# Substitutions in a nanobody against a Vibrio DUF3293 protein

The target was a DUF3293 domain-containing protein from Vibrio.

Target sequence: MRKYQINDWLWQAYASTHFVFSLPFPSPEFSIITAWNPQSCRLSYRENRANNEQLCQQFNSYPWAPVLAGDAAFEWVEESFAVAICLELALNLGRKFEQNAIFYVQNETVFLHSCIDSRCDELGVLSERIYVSG

Starting nanobody, numbered sequentially along the chain: QVQLVESGGGLVQAGGSLRLSCAASGSILSNYAVGWYRQAPGKQRELVAAINYFGATYYADSVKGRFTLSRDNAKNTVYLQMNSLKPEDTAVYYCNVDSRSDYWGQGTQVTVSS

Predicted structure:
């Protein structure tokens, strides 16, 4: 049987992700990472919070801020982090916490990177992916 | 490791209907994204329909309006209702969860005659 690959419809769901930043994060380069729902398996809020605490401990002294990541309607939401680390470290953390993908933001452009293989898509301007209720 | 069993395939005339079942043991299927795939001879396996753990669904354009996913959590089962079947729907149908453990069952054959 073939190695695990992210299903195309899940990849498109990830590519539609919108964000809410509760604090300004002015870094020209940063990653958006979560430890919620490893292996795409739904866990309880308590378990996901514990996973995120472990992830946050890996940021050391790099600047970071909380971010909500969710679908375009924000009907499904994951607590995440914006963190000023390079792409290579972000991918290593994503793999360590069994995530399928991470986001990388460079000069206001959002990229979706697979943690599983080399797949990467440019998603466009971050300001167009900020969730606005209503 | 999620192990899945497909059933419900068969021979049907064009315009007919079949309902496929995807049953799991050892894992709670509703915590996963579950997809139905099909593979015709000489072609790559393709995703035709999926449902994720919060209930959002996906349908390939070739099956929209004809195929419907449903989930019975009490039976730990996902169904694919296939209506208005066409000869080009002929394939082996598989279900799979989106997980790091890549398991594929034997599938269930669907044959649509004209």
């Amino acid at each position: 049987m073939r190695k695990y690959q992210i299903n195309d419809w899940l990849w498109q769901a990830y590519a539609s992700t919108h964000f809410v930043f509760s604090l300004p994060f002015p870094s020209p380069e940063f990653s958006i990472i979560t430890a919620w729902n490893p292996q795409s398996c739904r866990l309880s809020y308590r378990e996901n919070r514990a996973n995120n605490e472990q992830l946050c401990q890996q940021f050391n002294s790099y600047p970071w801020a909380p971010v909500l990541a969710g679908d375009a309607a924000f009907e499904w939401v994951e607590e995440s982090f914006a963190v000023a680390i390079c792409l290579e470290l972000a991918l290593n953390l994503g793999r360590k916490f069994e995530q399928n993908a991470i986001f990388y933001v460079q000069n206001e452009t959002v990229f979706l990177h697979s943690c599983i293989d080399s797949r990467c898509d440019e998603l466009g301007v971050l300001s167009e992916r900020i969730y606005v209720s209503g | 490791q999620v192990q899945l069993v497909e059933s419900g395939g068969g021979l049907v005339q064009a315009g007919g209907s079949l309902r496929l079942s995807c049953a799991a043991s050892g894992s709670i299927l509703s915590n996963y994204a579950v997809g139905w795939y099909r593979q015709a001879p000489g072609k790559q396996r393709e995703l035709v329909a999926a449902i994720n753990y919060f209930g959002a669904t996906y349908y390939a354009d070739s099956v929209k309006g004809r195929f419907t996913l449903s989930r019975d959590n009490a039976k730990n089962t996902v169904y694919l209702q296939m209506n208005s079947l066409k000869p080009e729907d002929t394939a082996v149908y598989y279900c799979n969860v989106d997980s790091r453990s890549d398991y594929w069952g034997q599938g269930t054959q669907v044959t649509v005659s004209s």

All structures and outcomes described here were predicted by computation, and none was measured in an experiment.

## A33N

Binder A33, in CDR1, rested against target W9 and was replaced with asparagine. Predicted binding was stronger, and this variant became the parent sequence. N33 kept the W9 contact and added a hydrogen bond to target S40. The small amide probably helped by reaching a polar partner that a methyl group could not use.

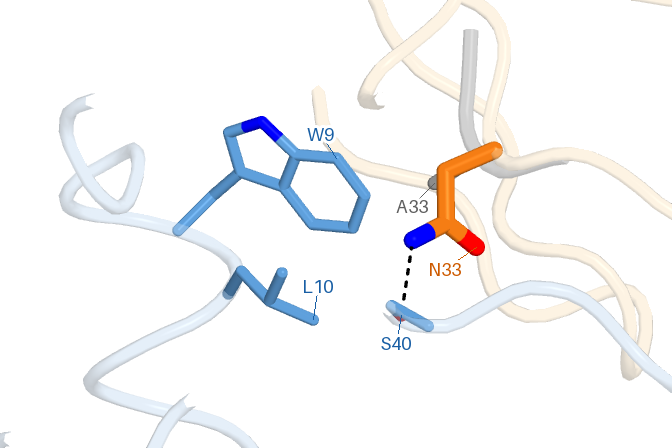
A33N is shown with the old side chain in gray, the new one in orange, and target W9, L10 and S40 in blue. Only one of the repeated predictions is pictured each time, with dashes for its possible hydrogen bonds; a bond that most other predictions lack is treated as absent in the text.

## Y53D

Aspartate replaced binder Y53 in CDR2. In the parent sequence, this tyrosine lay against target N37, S40, R42 and W76, with a hydrogen bond to N37 and a backbone hydrogen bond to R42. The variant was predicted to bind far more weakly and was dropped. It could not be placed reliably on the target, but a short, charged side chain seemed a poor replacement for the ring's broad surface.

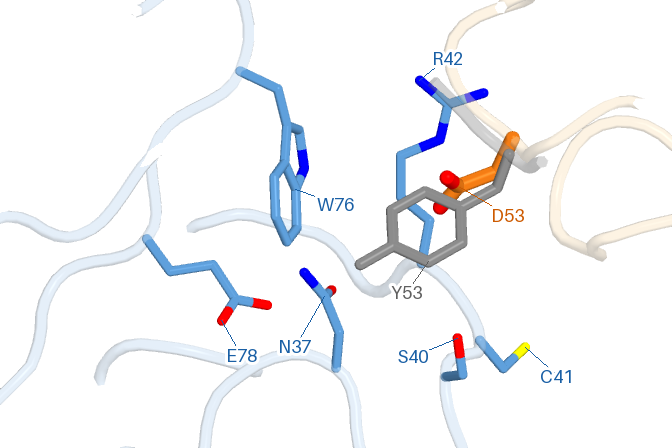
Y53D is overlaid on the parent pose near target N37, S40, R42 and W76.

## Y53T

Binder Y53, with its contacts to target N37, S40, R42 and W76, was changed to threonine. Predicted affinity was much lower, so tyrosine stayed. No dependable binding geometry emerged. Threonine retained a hydroxyl, but presumably held it too near the backbone to mimic tyrosine.

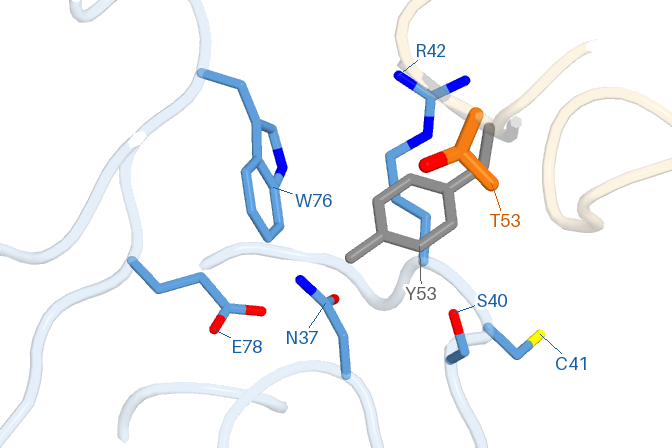
Y53T is superimposed on the parent pose beside target N37, S40, R42 and W76.

## Y53Q

Glutamine was placed at binder position 53, where tyrosine hydrogen-bonded to target N37 and touched S40, R42 and W76. This variant was far inferior by the score and was discarded. Its placement was uncertain. The result suggested that a longer, flexible polar chain could not stand in for a rigid ring.

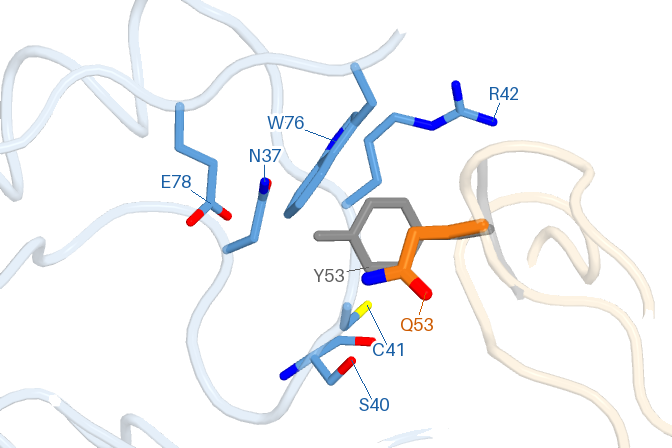
Y53Q is laid onto the parent pose among target N37, R42, W76 and E78.

## F54Y

Binder F54, a CDR2 residue touching target W76, was changed to tyrosine. Predicted affinity was essentially unchanged, and the parent sequence kept phenylalanine. Y54 still met W76, although binder Y53 lost its own contact with that residue. The added hydroxyl appeared to offer no net benefit.

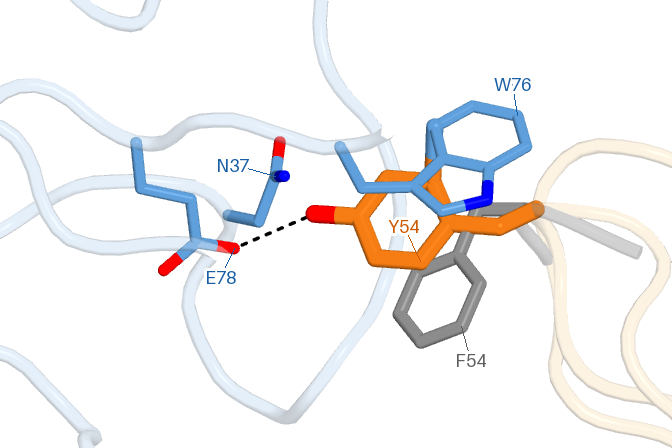
F54Y is shown with target N37, W76 and E78.

## D98N

In CDR3, binder D98 lay against target Y4 and hydrogen-bonded to it. Substitution with asparagine was predicted to weaken binding greatly and was not kept. The modelled complex was too uncertain to assign contacts. Since the two side chains are close in size, the loss probably reflected a need for the carboxylate's charge or its strength as a hydrogen-bond acceptor.

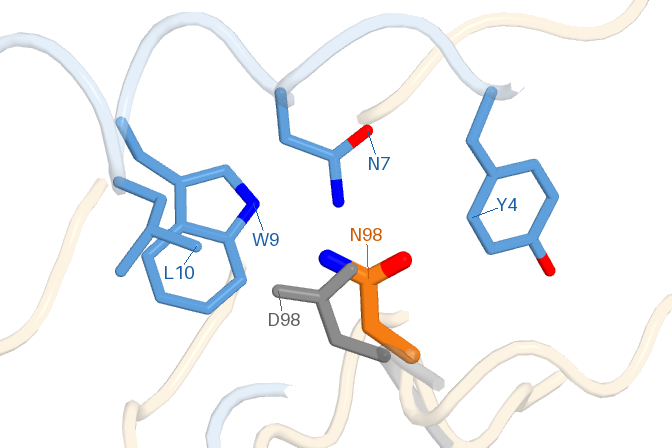
D98N is shown near target Y4, N7, W9 and L10.

## N33P

Proline replaced binder N33, which touched target W9 and hydrogen-bonded to S40. Predicted binding was much weaker, so asparagine remained. No reliable arrangement was found for the complex. Proline removed both the side-chain amide and the backbone NH, and may also have distorted the end of CDR1.

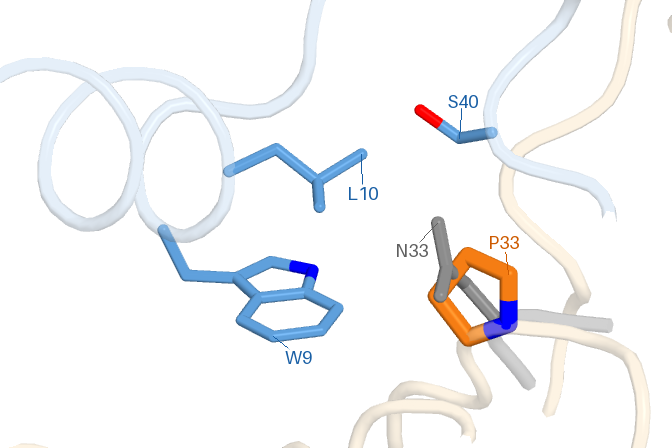
N33P is shown beside target W9, L10 and S40.

## R100S

Binder R100, in CDR3, ran alongside target Y4 and Q39 and hydrogen-bonded to target N100. With serine in its place, the nanobody was predicted to bind far more weakly, and arginine was retained. The variant had no well-defined position on the target. Serine was probably too short to supply either the packing or the distant hydrogen bond.

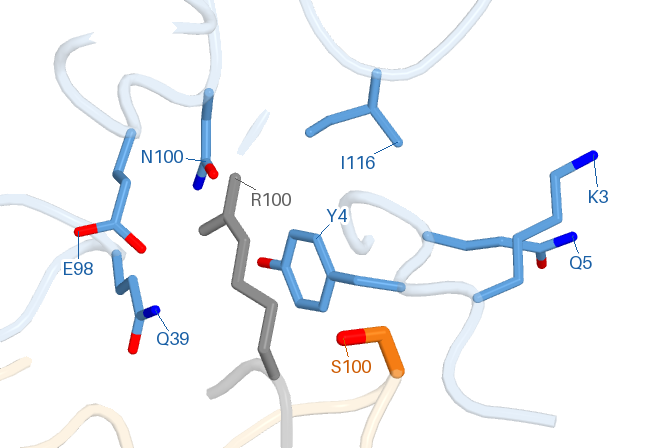
R100S is overlaid on the parent pose with target Y4, Q39, N100 and I116.

## S99M

Binder S99, in CDR3, only grazed target Y4 and was changed to methionine. Predicted affinity was far lower, and the substitution was rejected. No trustworthy geometry resulted, and serine's marginal contact did not explain so large a loss. An effect on the loop holding binder D98 and R100 was one possibility.

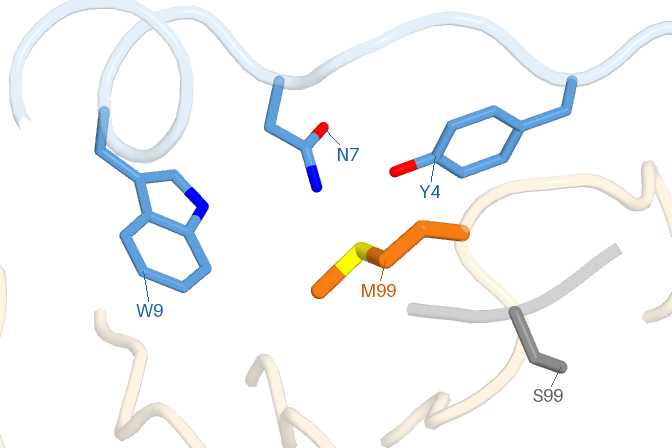
S99M is superimposed on the parent pose near target Y4, N7 and W9.

## Y53H

Histidine replaced binder Y53, which sat against target N37, S40, R42 and W76. The variant was inferior by the score and was set aside. H53 kept the S40 and R42 contacts, including the backbone hydrogen bond to R42, and gained a hydrogen bond to the S40 backbone, but lost N37 and W76. Its smaller aromatic ring may have preserved enough packing to make the penalty milder than with aspartate, threonine or glutamine.

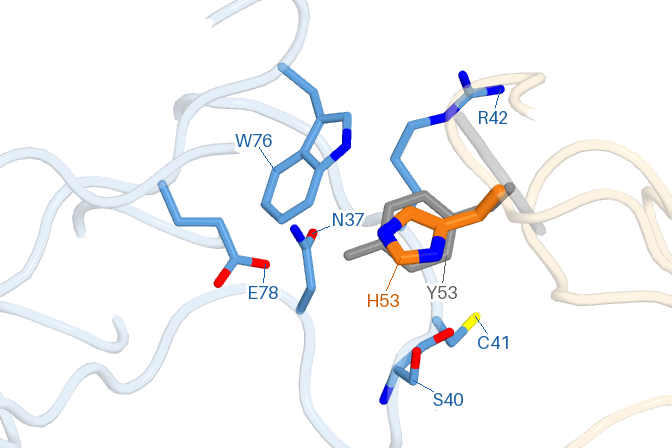
Y53H is shown among target N37, S40, R42 and W76.

## Y32I

Binder Y32, in CDR1, leaned on target C41 and was exchanged for isoleucine. Predicted binding was weaker, leaving the parent sequence unchanged. The new contacts could not be established with confidence. Isoleucine branches right beside the backbone, and that shape may have fitted the loop poorly.

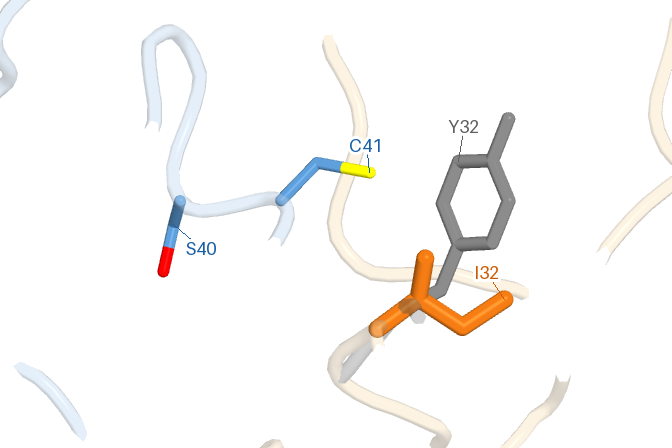
Y32I is shown with target S40 and C41.

## N52A

Binder N52, a CDR2 residue in contact with target W9, was shortened to alanine. The variant was predicted to bind far more tightly and became the parent sequence, now carrying A33N and N52A. A52 still touched W9, while binder F54 gained contacts with L10 and A13 on the same target helix. Binder N31 lost a hydrogen bond to target R42. Removing a polar amide from beside the tryptophan probably let CDR2 settle more closely against this hydrophobic surface.

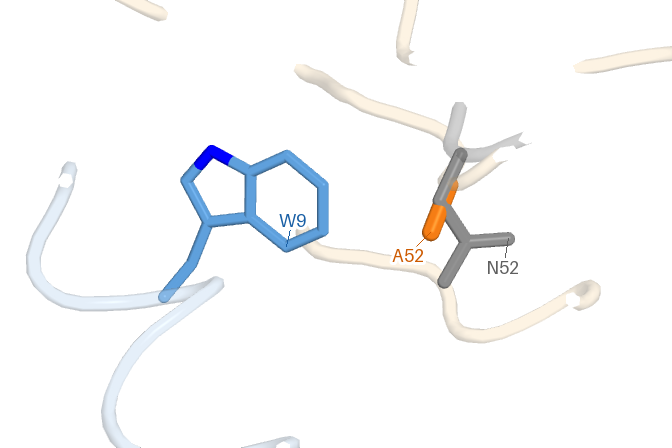
N52A is shown next to target W9.

## Y53N

Asparagine replaced binder Y53, which in the new parent sequence hydrogen-bonded to target E78 as well as N37 and still contacted S40, R42 and W76. Predicted affinity was much lower, and tyrosine was kept. N53 held the backbone hydrogen bond to R42 and bonded to the S40 backbone, but the ring's packing and the bonds to N37 and E78 were gone. The nearby polar contact apparently could not compensate.

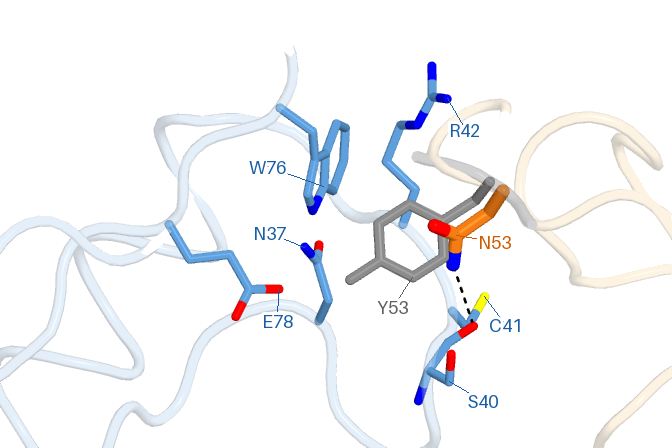
Y53N is shown with target N37, S40, R42, W76 and E78.

## Y58L

Binder Y58, in CDR2, lay against target W9 and was changed to leucine. This substitution was predicted to weaken binding sharply and was not carried forward. L58 still touched W9, and hydrogen bonds appeared from binder N33 to the target S40 backbone and from binder D98 to target N7. These contacts did not explain the loss, although a flat ring may have matched the tryptophan better.

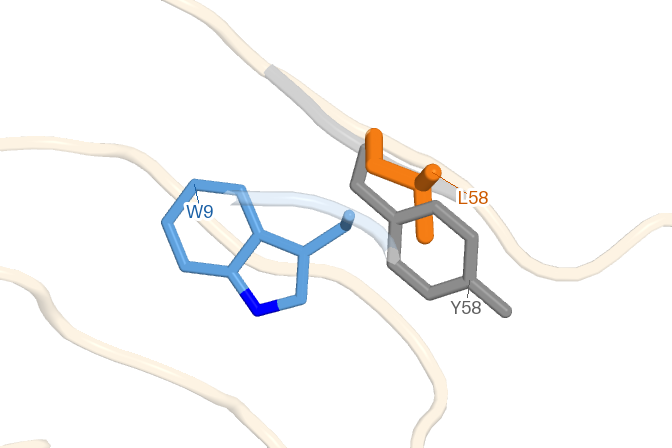
Y58L is shown beside target W9.

## Y32L

Leucine was placed at binder position 32, where tyrosine contacted target C41. Predicted binding was about the same, so the parent sequence stood. L32 maintained the C41 contact, and binder D98 gained a hydrogen bond to target N7. Together with Y32I, this suggested that side-chain shape mattered more here than aromaticity.

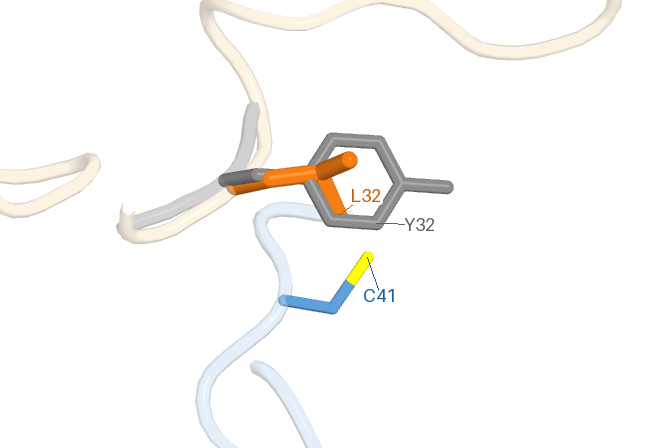
Y32L is shown next to target C41.

## S99Y

Binder S99, with its faint contact to target Y4, was replaced by tyrosine. The variant was predicted to bind more weakly, and serine stayed. Y99 reached target Q39 and C41, so the added contacts did not account for the result. As with methionine, a larger residue may have disturbed CDR3, with the new packing perhaps offsetting part of the cost.

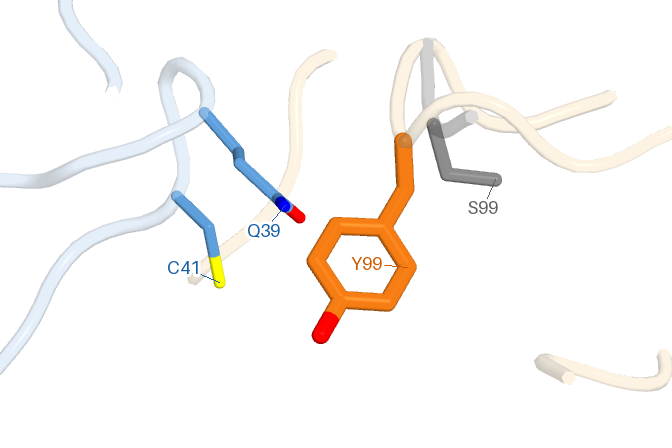
S99Y is shown with target Q39 and C41.

## Y53L

Leucine replaced binder Y53, which hydrogen-bonded to target N37 and E78 and nestled against N37, S40, R42 and W76. By the score the variant was far inferior, and it was dropped. L53 retained only its packing and backbone hydrogen bond with R42, and binder F54 lost target L10 and A13. Hydrophobicity alone seemed insufficient, and tyrosine may also have helped position its neighbour.

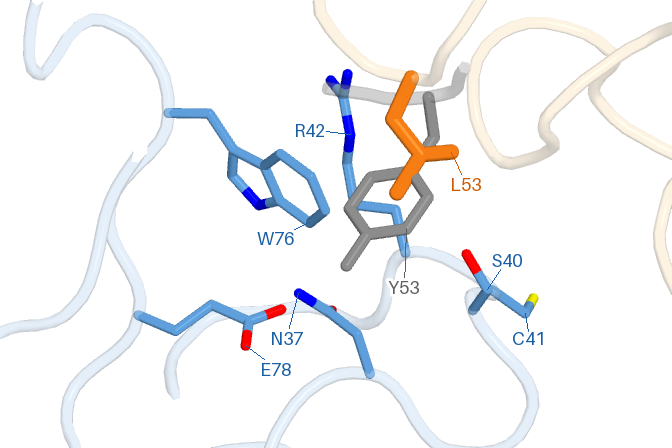
Y53L is shown among target N37, S40, R42, W76 and E78.

## The design carrying A33N and N52A

The best design combined A33N and N52A. Its predicted binding was far stronger than that of the starting nanobody, and its interface was modelled with confidence.

Final sequence: QVQLVESGGGLVQAGGSLRLSCAASGSILSNYNVGWYRQAPGKQRELVAAIAYFGATYYADSVKGRFTLSRDNAKNTVYLQMNSLKPEDTAVYYCNVDSRSDYWGQGTQVTVSS

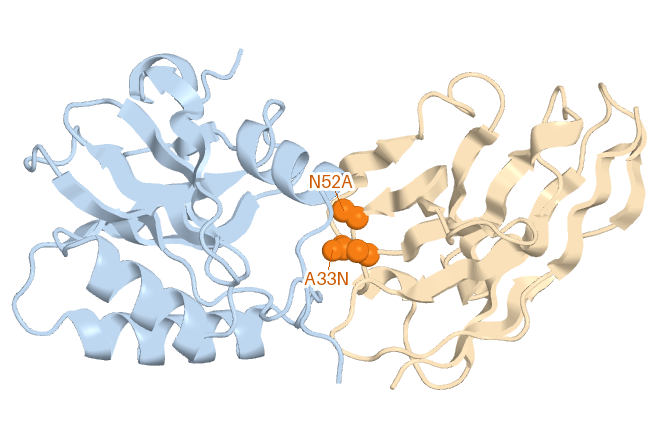
The whole complex is shown with the target in pale blue, the binder in pale orange, and the A33N and N52A side chains as orange spheres.

The predictions favored a binder that surrounded target W9 with L47, A50, A52 and Y58, while binder F54 covered target L10, A13 and W76. Small, nonpolar alanine was preferred at 52 and an aromatic ring at 58. Position 54 accepted phenylalanine or tyrosine, although that comparison preceded N52A.

Along the target loop from N37 to R42, the predictions favored a hydrogen-bonding asparagine at binder position 33 and tyrosine at 53, whose ring supplied packing and whose hydroxyl could reach target N37 and E78. Binder N31 paired with the R42 backbone, and either tyrosine or leucine at 32 covered C41. In CDR3, they favored aspartate at 98 and arginine at 100 against target Y4, with a small serine between them. Binder D102 formed a salt bridge with target R2 but was never varied.

On the same predicted evidence, the changes to avoid in the binder were replacing Y53, neutralizing D98, shortening R100, enlarging S99, and introducing proline at 33, isoleucine at 32 or leucine at 58.